# An antibody Fv against a Steinernema double-psi barrel

This site posed a problem of mixed chemistry. Aspartates, aromatic rings and glycine-rich backbone lay close together on a small fold, and any partner covering them had to bury the rings without stranding the polar groups. The target was an RlpA-like double-psi beta-barrel domain-containing protein from Steinernema, possibly just one domain of it, and the binder was an antibody Fv. All structures and outcomes here were computed, not measured.

Target sequence: MFTFLCGVHIEQEQDGDFTYYNDAGFGACGDPIDAATEDLVAVSYEWFSTDEFPNPNNDPVCKNVCVTVSYGGKSITVPVKDKCPSCNKHHLDLSQSAFQQLADLDVGHVYGAKFTFVYCYKNV

Starting Fv: VH: QVQLQQSGAELVRAGSSVKMSCKASGYNFTYHQMNWVKQRPGQGLEWIGYIFPYNGRTSYNEKFKGKTTLTVDRSSSTAYMQLRSLTSEDAAVYFCARIFRGSGPSRSSGMGSWGQGTTLTVSS VL: DIQMTQTTSSLSASLGDRVTISCRASQDVNNFLNWYQQKPDGTVKLLIYYADYLLSGVPSRFSGSGSGTDYSLTISNLEHEDIATYFCQQKRNLPYTFGGGTKLEIK

This is the structural model for those sequences.
């Protein structure tokens, strides 16, 4: 049985690519963030259900949702805190601190990664 | 209308410290990072760092990390920059600039509103 | 650090001319490239962000272009108010870095 979360398929691994950003401000999920120093991810706008949740703070993709990203034999898990308006579904925009755990910043854009939406905490 | 009013010109002896201010109005001060930029005559612009007023988190250009301290007073909507152990190399115009996050793609941003600058002169 | 190079440090042109100012990055900045105008009185304005997005209130005679490592600012139909120094800036990687500037004068 599939567990749907407004277009998000929990625990289904997907092919992907990732970039990074390093701004500070309020993320689309409603929290203050600092992408230079905090581990987090902005996911494609395509994962948000804007018709059902016009305020993205309330979108299920912002609620106890993390992304596990695997690349080059390394894996990290980071919370969804923001929306990437220019990303397709396969493109993650990681915080700089998260990106650095997987690749050198000089690379800028990493292809051939895998990612999976997971719950950050299992008791939900 | 966003306005950033910086403190007046400073003449300070080498070896001393100085603290300059940037008073913000026309927007919610805590929601947007405040950047600081140095301009020496004939040397262009150098990014010093930013502070996120919501929680006081900072990001510094490593070149300035031991030289500068960025702080905010949220109640007065004022950002501060302190420079320590002044030398002739610190004589410059210093700008505060508020981040602008437009409707463009990829969480793009720029320094959208600038203060008028504070001229620092260092005497021997 | 990413170095930003504006090889033309000063430029003279006539009213009504079209002018192009170049900016090159030492590595791909993925269109995280901004343009600023500094007037002779020292005031600074953001003109363009993300390579080619024009800020609200900036005249449409300003445009940005480029990708990868090579970017340009174009000013069509030059006016007296366009006398300024123009800086590019990358916001791809910390520390954010600026080009050396291109001073525009009108003959």

Numbering ran sequentially along each chain, not by an antibody scheme. Each design added one mutation to the incumbent, the best design so far, and was compared with it.

## The first and second heavy loops and CDR-L3

Heavy T30V changed CDR-H1 of the starting Fv, which had no reliable pose and so no contacts to assign to the threonine. The design was predicted to be a comparable hit, and the start remained the incumbent. The valine made no lasting contact, which probably explained why trading a hydroxyl for a methyl mattered little.

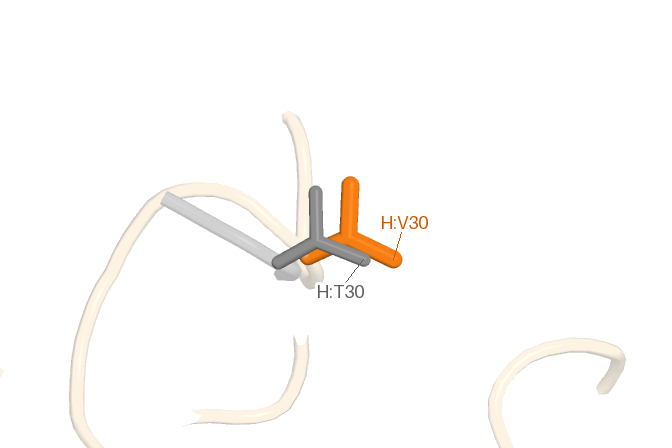
Heavy T30V, with the old side chain in gray and the new in orange; target residues, blue in these close-ups, are too distant to appear. Only one of the repeated predictions is pictured each time, with dashes for its possible hydrogen bonds; some don't hold up in repeat predictions, and the text doesn't count them.

Heavy F52R replaced a CDR-H2 phenylalanine whose partners were likewise unknown. With it, the modelled binder held the target less firmly, and the mutation was dropped. A flexible cation had replaced a flat hydrophobic ring, but the pose stayed uncertain, so no contact could explain the loss.

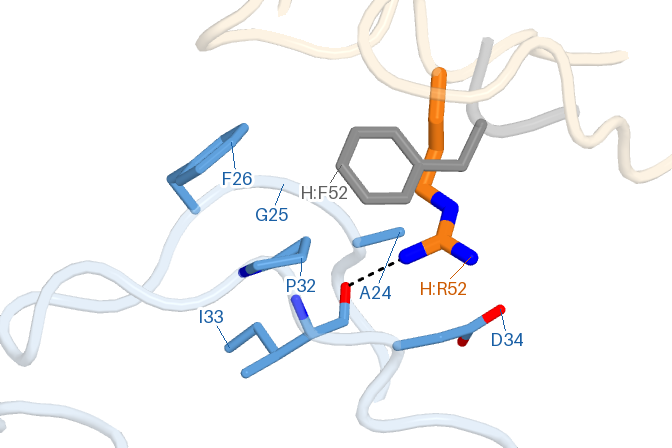
Heavy F52R beside target A24, G25, F26, P32, I33 and D34.

Light Y96F removed the hydroxyl from a CDR-L3 tyrosine, again with no assignable contacts. The swap was predicted to leave an equally good binder and was not kept. The phenylalanine only grazed target N22, apparently too little to matter.

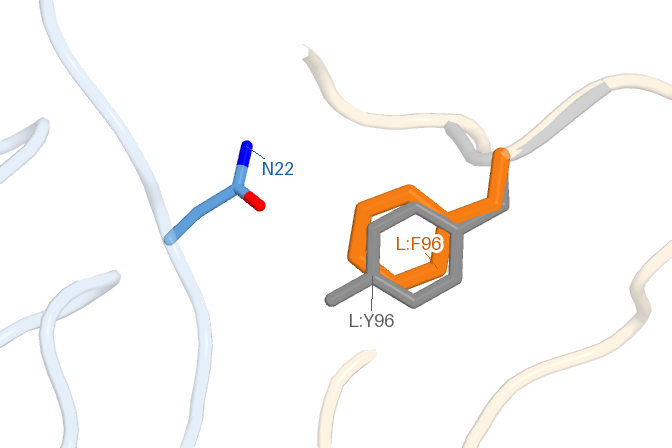
Light Y96F near target N22, with the old binder superposed on the new pose.

Heavy Y31H put a smaller ring in CDR-H1, where the tyrosine had no dependable placement against the target. The computed call was favorable, and this design became the incumbent. The histidine packed against target F26, suggesting that a compact imidazole fitted beside that phenyl ring more readily than tyrosine had.

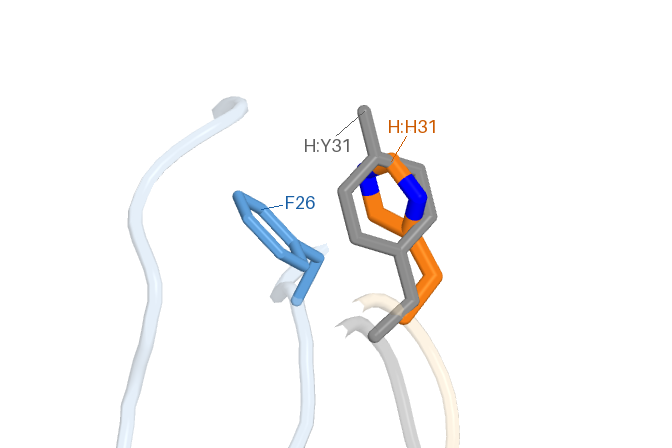
Heavy Y31H beside target F26.

## The middle of CDR-H3 and CDR-L1

Heavy P105G replaced a CDR-H3 proline that merely brushed target S86. The prediction was a far better binder, and it took over as incumbent. The glycine itself only skimmed target D23, D82, K83 and P85, but the contacts around it were reorganized. Heavy R101 formed salt bridges with target D23 and D82, and the heavy S103 backbone hydrogen-bonded to target K83.

In exchange, heavy F52 left target A24, heavy R107 left target Y21, and light R92 lost its bond to the target Y20 backbone. Proline restricts backbone angles while glycine permits unusual ones, so the gain probably came from letting the loop bring its arginine to the acids.

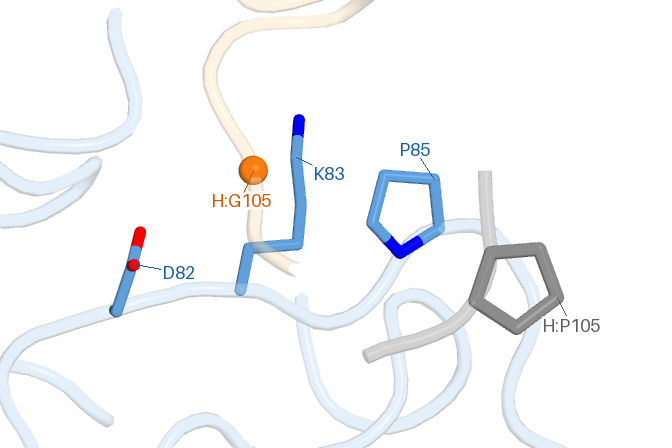
Heavy P105G near target D82, K83 and P85, with the old binder superposed on the new pose.

Light N30S shortened a CDR-L1 asparagine that hydrogen-bonded to the backbone of target G108. The design was expected to bind equally well, and the incumbent stayed. Serine made no persistent contact. Light R92 switched its backbone partner from target L105 to Y20, light F32 left target Y20, and heavy S103 lost its bond to target K83. The bond to G108 seemed dispensable, or was offset by the rearrangement.

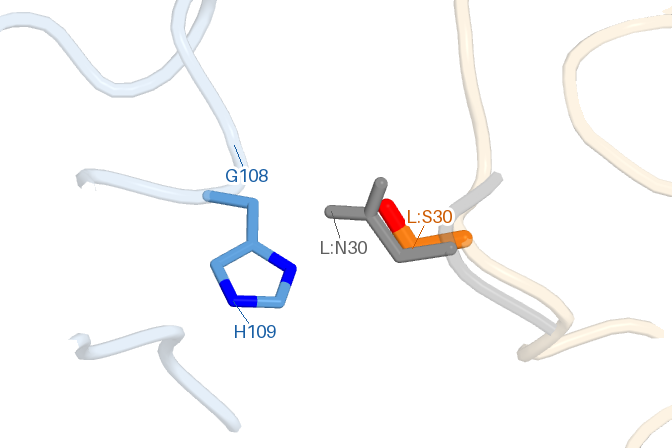
Light N30S beside target G108 and H109.

Heavy S103D charged a serine that packed on target P85 and bonded through its own backbone to target K83. It came out as a comparable hit in the model and was set aside. Aspartate kept both contacts and formed no salt bridge with the lysine. A main-chain bond need not depend on the side chain, which likely explained the tolerance.

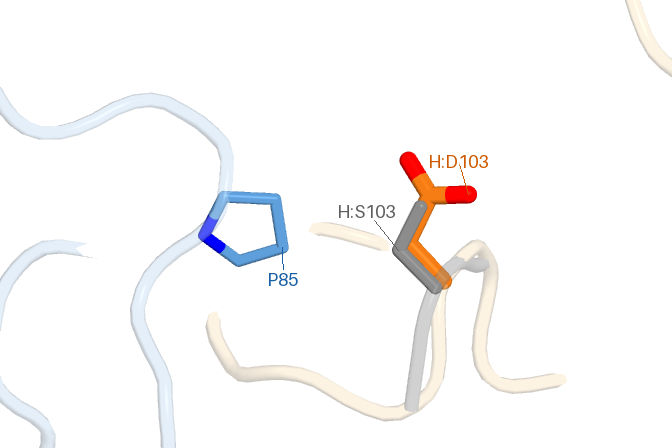
Heavy S103D beside target P85.

Heavy S106I replaced a serine that packed on target Y21, hydrogen-bonded to target D93 and made a backbone-to-backbone bond with target K83. The binder was predicted to hold the target less firmly, so the serine stayed. Isoleucine packed on target Y21, D23, A24, G25 and I33 but made neither hydrogen bond.

Heavy R101 gave up both salt bridges for packing and a backbone bond at target F26, and heavy S103 lost target K83, although heavy R107 regained target Y21. The branched side chain apparently displaced the loop, and the extra packing did not repay the lost polar contacts.

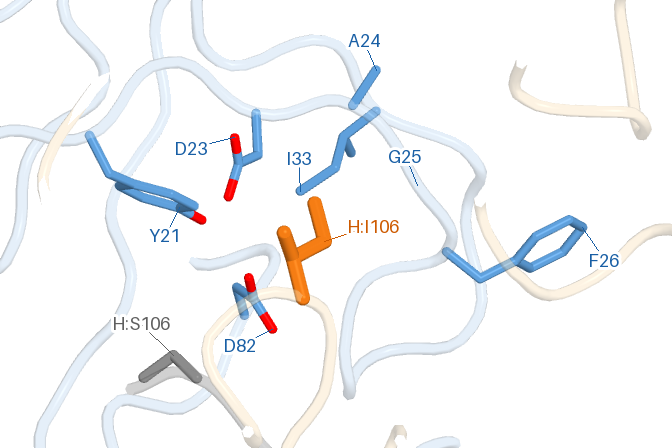
Heavy S106I among target Y21, D23, A24, G25, F26, I33 and D82, with the old binder superposed on the new pose.

## Around target Y20 to F26

Light Y96L replaced the CDR-L3 tyrosine, which in this incumbent hydrogen-bonded to target N22. The swap left an equally good predicted binder and was not adopted. Leucine had no stable contact, and light F32 came away from target Y20 and Y21. Together with the earlier phenylalanine, this suggested that neither hydroxyl nor ring was essential here.

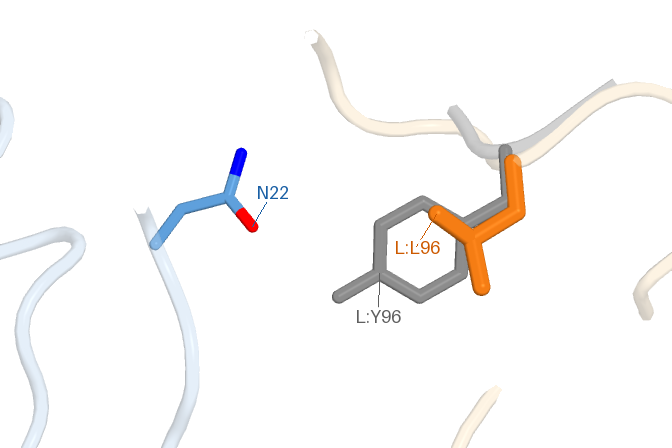
Light Y96L near target N22.

Heavy Q33Y enlarged a CDR-H1 glutamine that packed on target A24 and hydrogen-bonded to its backbone. The computed call was unfavorable, and the incumbent stood. Tyrosine packed on target A24 and G25 and bonded to the backbone of target I33 instead. Heavy R101 gained a bond to the target F26 backbone, while the light chain and heavy S103 shifted contacts just as with light N30S. Since those shifts had been tolerated, the likelier cost was the lost A24 bond or the ring's bulk.

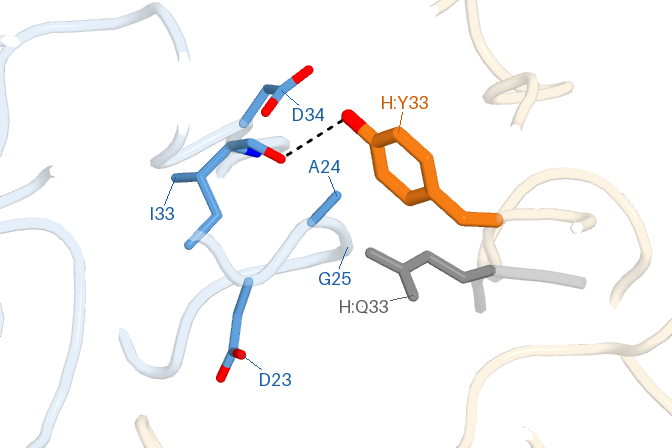
Heavy Q33Y among target D23, A24, G25, I33 and D34.

Heavy I99L changed an isoleucine at the base of CDR-H3 that had no consistent target contact. The model gave a better binder, which became the incumbent. Leucine packed on target D23, heavy H31 gained a backbone-to-backbone bond with target F26, and heavy F52 returned to target A24, though light F32 left target Y20. Moving the branch one carbon outward probably let the heavy loops seat more closely.

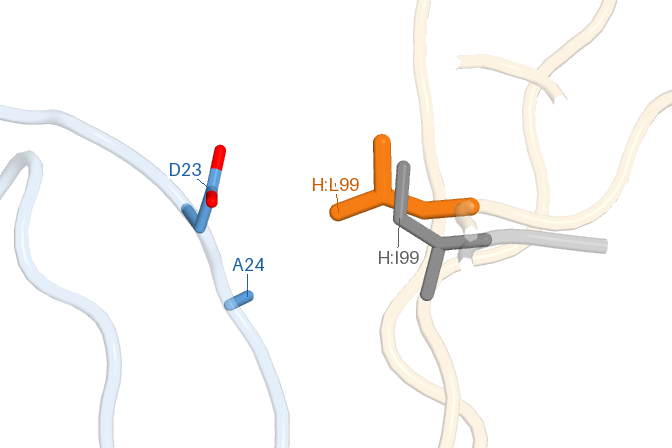
Heavy I99L beside target D23 and A24.

Light N93Y replaced a CDR-L3 asparagine that hydrogen-bonded to target Y20. The design was expected to bind worse and was discarded. Tyrosine only brushed target Y20, N22, L105 and D106, so a defined hydrogen bond seemed to have been traded for a ring with nowhere to settle.

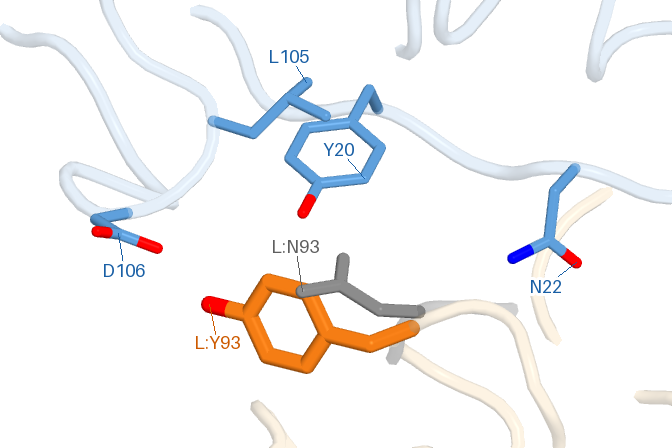
Light N93Y near target Y20, N22, L105 and D106.

## CDR-H3 and target D93

Heavy F100G removed a phenylalanine that had no sustained contact with the target. This was predicted to be a stronger hit and became the incumbent. Glycine made no steady contact either, but heavy S106 now packed on target D93, while heavy R107 lost a hydrogen bond to target T19. These small changes did not fully explain the gain; less bulk or a freer backbone may have helped the loop settle.

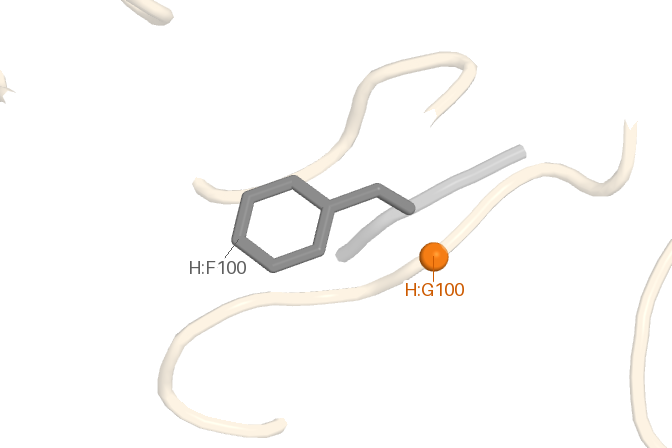
Heavy F100G, with no target residue near enough to be drawn.

Heavy S106I was then made in this background, where the serine packed on target Y21 and D93, hydrogen-bonded to D93 and paired backbones with target K83. The modelled binder held the target far less firmly, and the mutation was rejected. Isoleucine again lay against target D23, A24, G25 and I33, with none of the serine's contacts.

Heavy R101 lost its salt bridge to target D82, heavy S103 left target P85, and heavy H31 lost its backbone bond with target F26. New contacts from heavy R107 to target Y21 and light Y96 to target D23 did not compensate. A better-seated loop probably had more to lose from displacement.

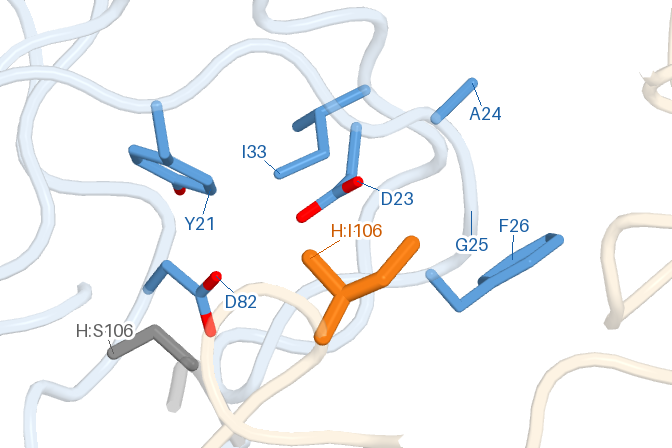
Heavy S106I amid target Y21, D23, A24, G25, F26, I33 and D82, with the old binder superposed on the new pose.

## The interface as a whole

The best design carried heavy Y31H, I99L, F100G and P105G with an unchanged light chain. It was predicted to bind far better than the start, with a confidently modelled interface.

Final Fv: VH: QVQLQQSGAELVRAGSSVKMSCKASGYNFTHHQMNWVKQRPGQGLEWIGYIFPYNGRTSYNEKFKGKTTLTVDRSSSTAYMQLRSLTSEDAAVYFCARLGRGSGGSRSSGMGSWGQGTTLTVSS VL: DIQMTQTTSSLSASLGDRVTISCRASQDVNNFLNWYQQKPDGTVKLLIYYADYLLSGVPSRFSGSGSGTDYSLTISNLEHEDIATYFCQQKRNLPYTFGGGTKLEIK

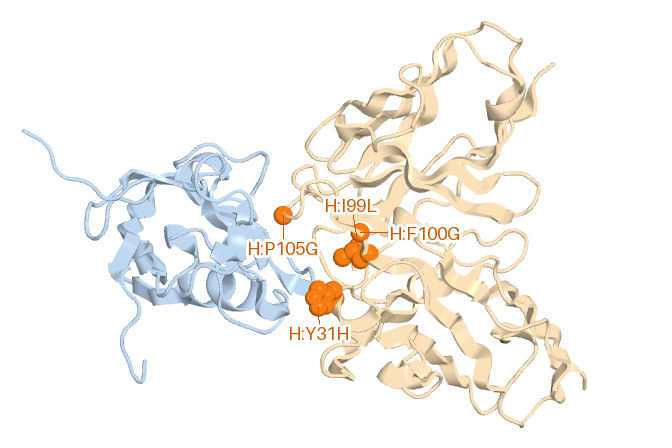
The final complex, with the target in pale blue, the binder in pale orange and the side chains that differ from the start as orange spheres.

The predictions favored a CDR-H3 able to reach the target's acids: glycine at heavy 100 and 105, leucine at heavy 99 against target D23, and a small polar serine at heavy 106 bonding to target D93 and the K83 backbone. In the final model, heavy R101, R107 and R57 and light K91 formed salt bridges with target D82, D93, D34 and D23 respectively, although no mutation tested those cations directly.

Along target A24 to F26, the predictions favored histidine at heavy 31, glutamine at heavy 33 and phenylalanine at heavy 52, the last packing on that stretch and on target P32. Opposite target Y20 they favored asparagine at light 93. Heavy 30 and 103 and light 30 and 96 tolerated the substitutions tried. The predictions argued against proline at heavy 105, arginine at heavy 52 and, most consistently, larger side chains in place of the hydrogen-bonding residues at heavy 33, heavy 106 and light 93.